Side-chain swaps in a nanobody against a LysM protein

The starting design is a 124-residue nanobody (VHH) modelled against the strands and neighbouring loops of a LysM peptidoglycan-binding domain-containing protein from Streptomyces. All structures and binding effects here are computed predictions, not measurements.

Target, possibly one domain of the protein: MTGHQADRPTDPQLARAPGSPSTRQLWVVVRGDSLQSIAARHSGRVADWRRIAELNGIDDPSGLRPGRTLLLPGPAEY

Starting design: AVQLQASGGGFVQPGGSLRLSCAASGFTSSEAAVGWFRQAPGKEREFVSYIIWINGTTYYEDSVKGRFTISRDNSKNTVYLQMNSLRAEDTATYYCAAQVVVTSGGRDTIKLYWGQGTQVTVSS

Predicted starting complex, target first:
């Protein structure tokens, strides 16, 4: 079953199988987003923007346009 | 193969409403964002709205917030865009789009797919 059970089930363990990229979440960029603001909201740490950039192959963060969808690293990948 | 079939466009007066539908099939993964872009003549294609397939999280461009609502019907693999309070500037070709996570060799990438456009014309 999909939807909001993607959150934290047992043992701070991720909601999916260990080691699988499926703990990654999608984020659609909207006007006003930056990698830094997305990192702050998603992981709580602005510095994690570099991991988001790496995962999505982003060399120039200033070219981030609304409607682009990003993979956000799972909690264990930061 | 991913297929996106958009429908529901038409002519409407300012202040009116339309509902667009996008039938989506062929995904290799439930990790997808499905939604809408639009393009008016002489303008760049612009983001309108997406919904994350698996969890229902929604995203909207600022100029349509409060007027447009995106939703999904998992039983039909269909995404809807309810467009209310339409204005002349909403006139455009609307394209259903999907950004689908594709995993190959243990690596994830996002592949973008487009459907055919459906015309929305808002005119008095």
């Amino acid at each position: 079953m999909t939807g909001h059970q993607a959150d934290r089930p047992t043992d701070p363990q991720l909601a999916r199988a260990p080691g699988s990229p499926s703990t990654r979440q999608l984020w659609v960029v909207v006007r006003g987003d930056s990698l830094q603001s997305i990192a702050a909201r998603h992981s709580g740490r602005v510095a994690d923007w570099r991991r988001i950039a790496e995962l999505n192959g982003i060399d120039d963060p200033s070219g981030l346009r609304p409607g682009r969808t990003l993979l956000l690293p799972g909690p264990a990948e930061y | 193969a991913v297929q996106l079939q958009a429908s529901g466009g038409g002519f409407v007066q300012p202040g009116g409403s339309l509902r667009l539908s996008c039938a989506a099939s062929g995904f290799t993964s439930s990790e997808a964002a499905v939604g809408w872009f639009r393009q008016a003549p002489g303008k760049e294609r612009e983001f309108v709205s997406y919904i994350i397939w698996i969890n229902g999280t929604t995203y909207y461009e600022d100029s349509v917030k409060g007027r447009f609502t995106i939703s999904r019907d998992n039983s039909k693999n269909t995404v809807y865009l309810q467009m209310n309070s339409l204005r002349a500037e909403d006139t455009a070709t609307y394209y259903c789009a999907a950004q689908v996570v594709v995993t190959s060799g243990g690596r994830d990438t996002i592949k973008l797919y487009w459907g055919q456009g459906t015309q929305v014309t808002v005119s008095s």

Numbering is sequential along each chain. The nanobody's framework residues Phe37 and Phe47 meet target Gly67, with Phe47 also covering Val28 and Pro66, while its Glu44 and Asp62 form salt bridges with target Arg65 and Arg31, respectively. Its CDR2 loop lies mainly along target Leu26, Trp27, Val28 and Val30, and its CDR3 loop reaches Arg24, Leu26, Gly67 and the stretch from Thr69 to Leu71. Every swap is in the binder, and each mutant is built from and compared with the best design so far.

Problem 1. Binder Asp108, in CDR3, forms a salt bridge with target Arg24. What does D108V do?

Solution. The swap is predicted to be tolerated, with no clear gain, so the starting design stays. The pose shifts, and valine rests against target Leu71. This nonpolar contact may offset the lost charge pair, or the pair may contribute little.

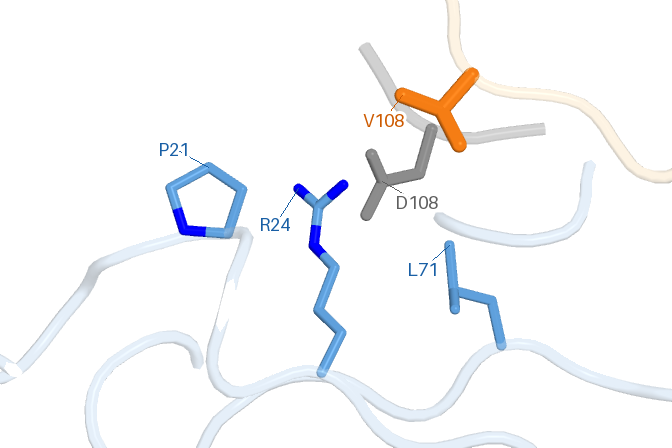
D108V, with the old side chain in gray, the new one in orange, and target Pro21, Arg24 and Leu71 in blue. Only one of the repeated predictions is pictured each time, with dashes for its possible hydrogen bonds; the text follows the consensus of the predictions, so the two can differ.

Problem 2. Binder Ile110, in CDR3, lies against target Thr69, Leu70 and Leu71. How does I110A fare?

Solution. Predicted affinity is lower, and the swap is dropped. The mutant has no reliable pose, but alanine is probably too short to cover this largely nonpolar stretch of strand.

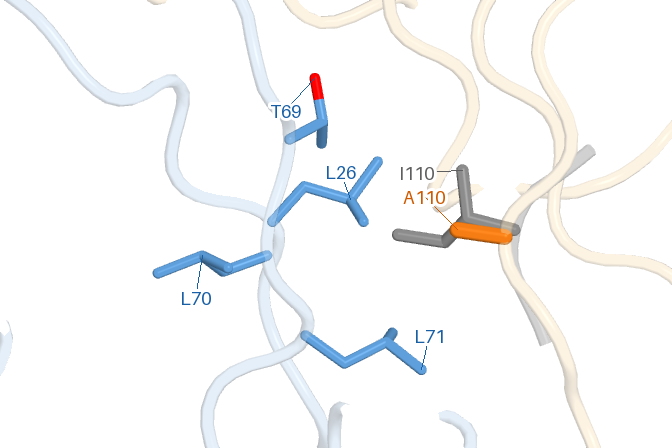
I110A laid onto the earlier design's pose, with target Leu26, Thr69, Leu70 and Leu71.

Problem 3. D108G removes the CDR3 side chain that pairs with target Arg24. What follows?

Solution. The mutant scores about level with the starting design and is not kept. Gly108 only grazes target Arg24, Leu55 and Leu71. In a shifted pose, the backbone of binder Gly106 hydrogen-bonds to target Arg24, and binder Arg107 to the backbone of target Glu54. With both valine and glycine tolerated, the salt bridge appears replaceable.

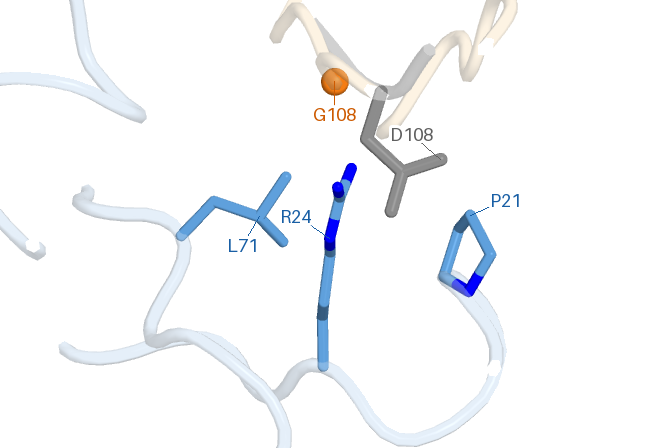
D108G beside target Pro21, Arg24 and Leu71.

Problem 4. Binder Tyr50, in CDR2, sits against target Val28 and Gly67. What is the effect of Y50W?

Solution. It is predicted to impair binding severely and is set aside. No dependable complex emerges. Tryptophan's double ring may be too bulky where the binder approaches these strand residues.

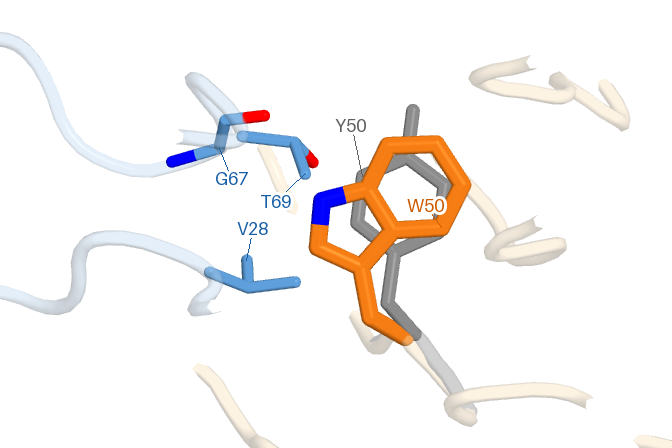
Y50W placed on the earlier design's pose, near target Val28, Gly67 and Thr69.

Problem 5. Binder Ala33, in CDR1, only brushes target Leu26, Val28 and Thr69. How does A33H compare?

Solution. It scores far below the starting design, so alanine stays. The mutant cannot be placed with confidence. A lightly touching residue need not have room around it, and a histidine ring plausibly crowds the target or neighbouring binder residues.

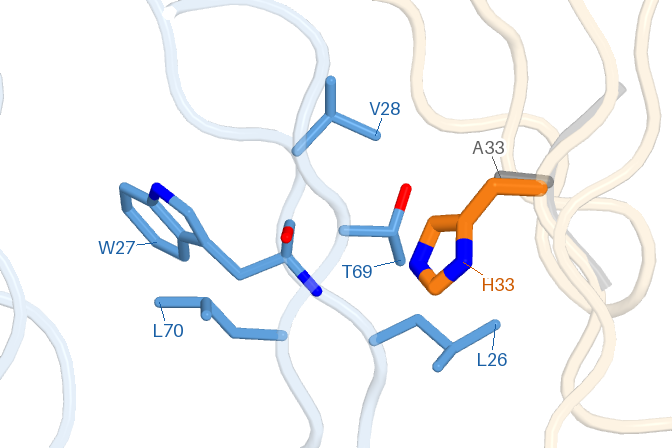
A33H overlaid on the earlier design's pose, with target Leu26, Trp27, Val28, Thr69 and Leu70.

Problem 6. Binder Gln99, in CDR3, hydrogen-bonds to the backbone of target Gly67 and Thr69 and to the side chain of Thr69, which it also packs against. What does Q99F do?

Solution. The swap is predicted to diminish binding and is discarded. Its pose is uncertain, but phenylalanine cannot replace the amide's hydrogen bonds and may leave polar target groups covered without partners.

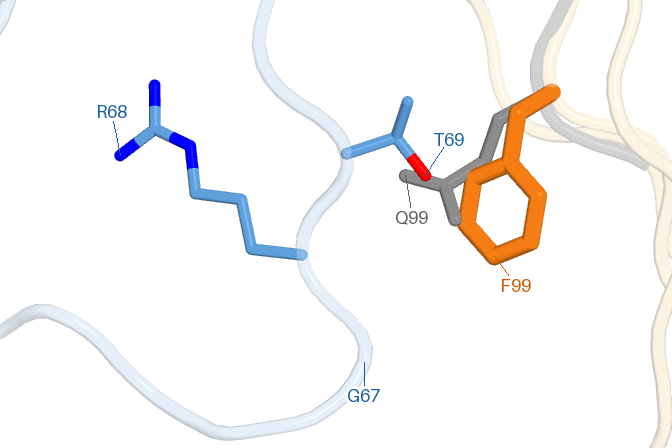
Q99F laid onto the earlier design's pose, with target Gly67, Arg68 and Thr69.

Problem 7. Q99L replaces the same glutamine, the partner of target Gly67 and Thr69, with a nonpolar residue of similar size. What happens?

Solution. Predicted affinity is much lower, and glutamine stays. Again there is no trustworthy pose. Two differently shaped nonpolar residues both lose ground, which suggests that hydrogen bonding matters here beyond size alone.

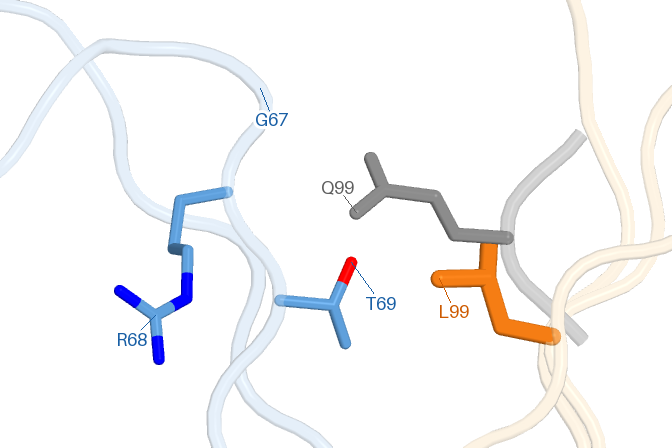
Q99L beside target Gly67, Arg68 and Thr69.

Problem 8. Binder Ile54, in CDR2, makes no consistent contact with the target. How does I54N fare?

Solution. It is predicted to improve binding, and the mutant becomes the best design so far. The pose shifts, yet Asn54 has no steady partner either, so the contacts do not explain the gain. A polar residue may simply suit this loop better.

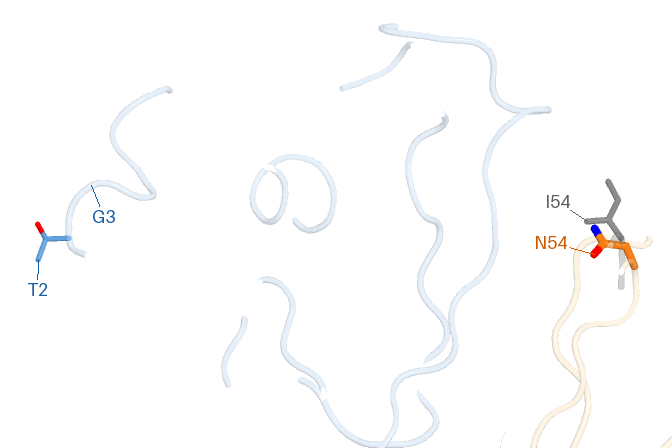
I54N with target Thr2 and Gly3.

Problem 9. With I54N in place, I110W changes the CDR3 isoleucine that covers target Thr69, Leu70 and Leu71. What is the result?

Solution. The swap is predicted to be highly damaging and is dropped. No convincing pose is found. Since alanine also scores lower, the site seems to favor a medium-sized nonpolar side chain, with tryptophan likely overfilling it.

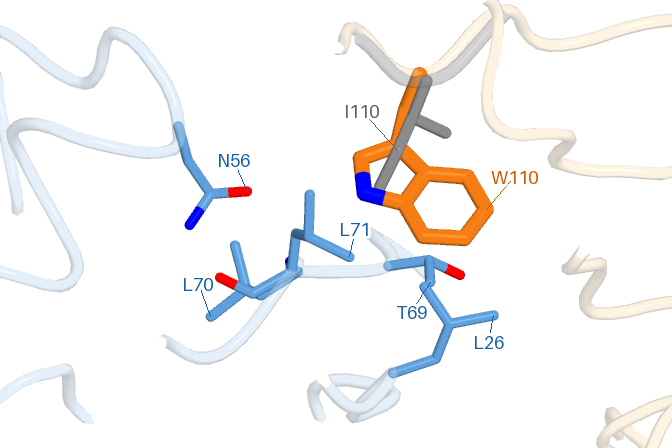
I110W placed on the earlier design's pose, with target Leu26, Asn56, Thr69, Leu70 and Leu71.

Problem 10. Binder Glu31, in CDR1, makes only glancing contact with target Pro21, Ser22 and Leu26. What does E31I do?

Solution. The mutant scores far below the best design so far and is not kept. Its placement is too uncertain for contacts to explain why. A branched, nonpolar side chain may sit poorly at this edge of the interface or disturb the loop.

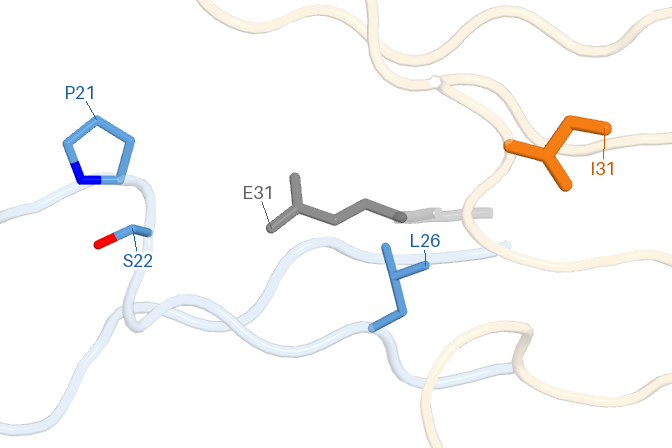
E31I overlaid on the earlier design's pose, near target Pro21, Ser22 and Leu26.

Problem 11. Binder Tyr59, in CDR2, spans target Trp27, Val28 and Val30. How does Y59L compare?

Solution. It is predicted to diminish binding sharply, so tyrosine stays. The complex is not reliably modelled. Leucine is hydrophobic but lacks the broad, flat ring that probably lets tyrosine cover this patch.

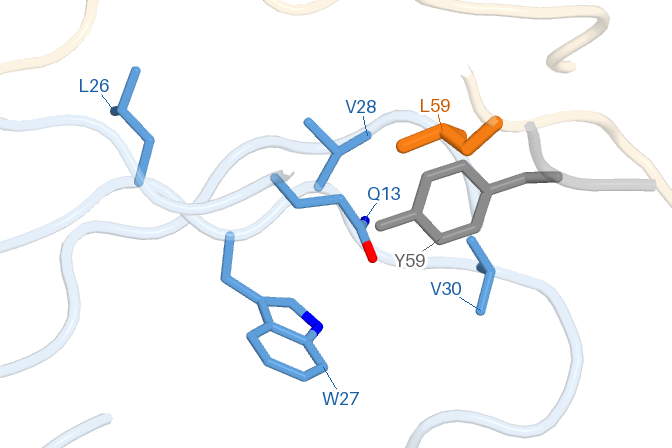
Y59L with target Gln13, Leu26, Trp27, Val28 and Val30.

Problem 12. Binder Val101, in CDR3, rests on target Leu26. What comes of adding one carbon with V101I?

Solution. Predicted affinity is lower, and valine is retained. Ile101 touches target Leu26 and Leu71, and binder Glu31 and Ile110 also settle against Leu26. However, binder Gln99 loses its hydrogen bond to the backbone of target Thr69. The extra packing may not repay that loss.

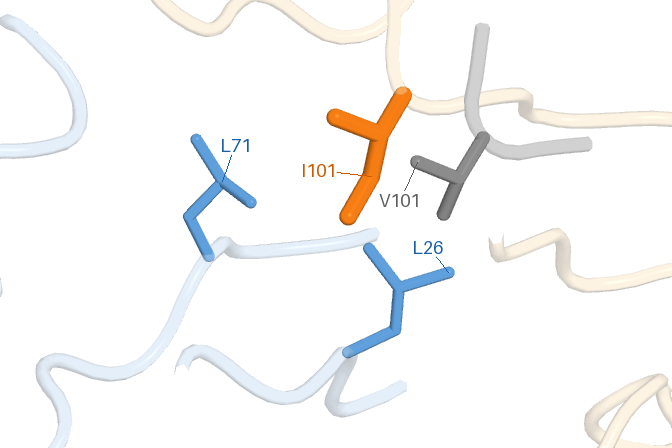
V101I beside target Leu26 and Leu71.

Problem 13. E31N puts a shorter, neutral amide in place of the CDR1 glutamate that skims target Pro21, Ser22 and Leu26. What happens?

Solution. The swap is predicted to boost binding and is carried forward with I54N. Asn31 packs against target Leu26, which binder Ile52 releases, and binder Val101 now reaches target Leu71. Given the result with isoleucine, a compact polar residue seems able to approach Leu26 while still suiting the edge of the interface.

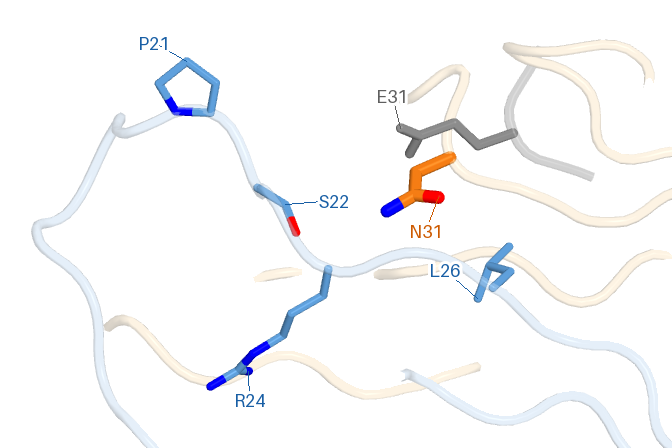
E31N with target Pro21, Ser22, Arg24 and Leu26.

Problem 14. Binder Tyr50 contacts target Val28 and Gly67, and binder Ile110 contacts target Thr69, Leu70 and Leu71. How does Y50S+I110Y fare?

Solution. The pair is predicted to impair binding, and neither swap is kept. Ser50 retains only Val28. Tyr110 lies against target Leu26 and Leu71 and hydrogen-bonds to the Leu71 backbone, but gives up Thr69 and Leu70. The cost could come from the missing ring at 50, the added bulk at 110, or both.

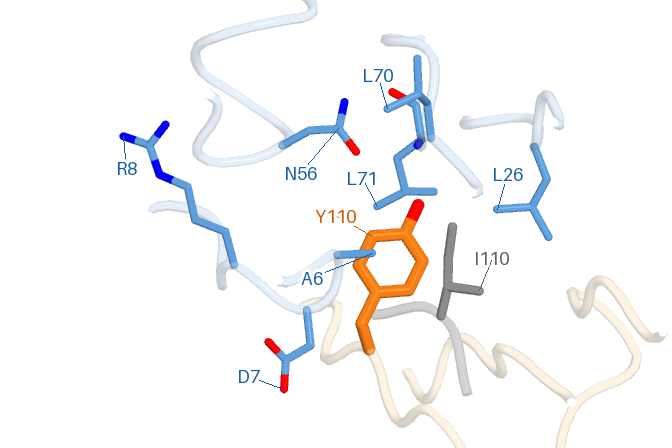
I110Y with nearby target residues, including Leu26, Asn56, Leu70 and Leu71.

Problem 15. Y59M puts a flexible side chain where the CDR2 tyrosine meets target Trp27, Val28 and Val30. What is the effect?

Solution. Predicted affinity is far lower, and the swap is dropped. No credible pose results. Methionine, like leucine, is nonpolar without being aromatic, which strengthens the inference that this patch favors a ring.

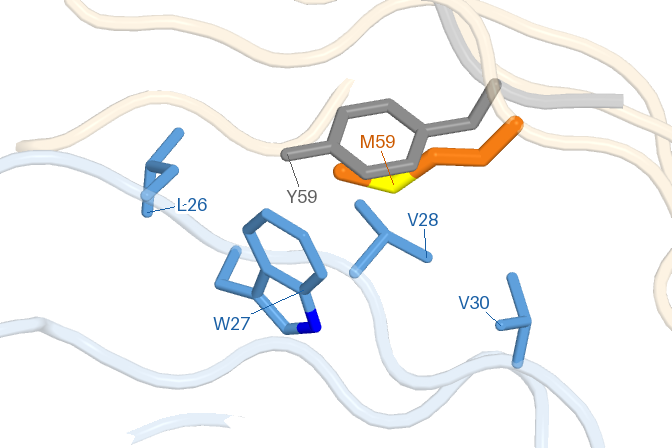
Y59M beside target Leu26, Trp27, Val28 and Val30.

Problem 16. Binder Tyr50 touches target Val28 and Gly67, while binder Gln99 now packs against target Thr69 and hydrogen-bonds to its backbone and side chain. What does Y50F+Q99H do?

Solution. The pair is predicted to be advantageous, and both swaps are kept. Phe50 holds Val28 but not Gly67. His99 keeps the packing and side-chain hydrogen bond with Thr69, though not the backbone bond, and binder Phe47 gains target Val30. Phenylalanine preserves the ring and histidine the polar character, which may be why they fit, but neither can be credited alone.

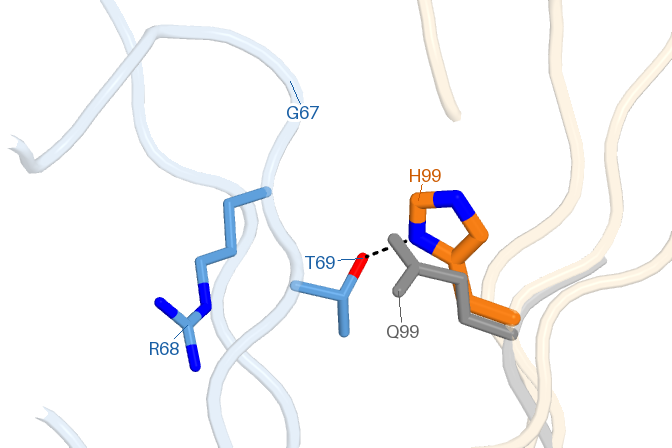
Q99H with target Gly67, Arg68 and Thr69.

The best design overall carries E31N+Y50F+I54N+Q99H. Its predicted affinity is far higher than that of the starting design, and its interface is modelled with confidence.

Final design: AVQLQASGGGFVQPGGSLRLSCAASGFTSSNAAVGWFRQAPGKEREFVSFIIWNNGTTYYEDSVKGRFTISRDNSKNTVYLQMNSLRAEDTATYYCAAHVVVTSGGRDTIKLYWGQGTQVTVSS

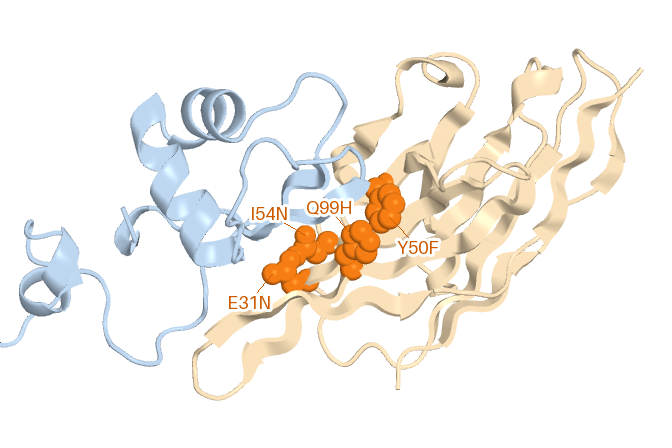
The final complex, with the target in pale blue, the binder in pale orange, and side chains that differ from the start as orange spheres.

The predictions favor a binder that covers this target's nonpolar strand surface with closely fitted side chains. That means tyrosine at binder position 59 over target Trp27, Val28 and Val30, a single aromatic ring at 50 against Val28, isoleucine at 110 along Thr69 to Leu71, and valine at 101 against Leu26 and Leu71. Framework Phe37 and Phe47 extend the packing, while binder Glu44 and Glu61 pair with target Arg65 and Arg31 in the final model, although no mutant tests these positions.

Polar side chains are favored at binder position 99, as a hydrogen-bond partner for target Thr69, and at 31 and 54, where asparagine scores above the starting residues. Position 108 tolerates the loss of its salt bridge. The predictions argue against nonpolar residues at 99, isoleucine at 31, aliphatic replacements at 59, alanine at 110, and extra bulk at 33, 50, 101 or 110.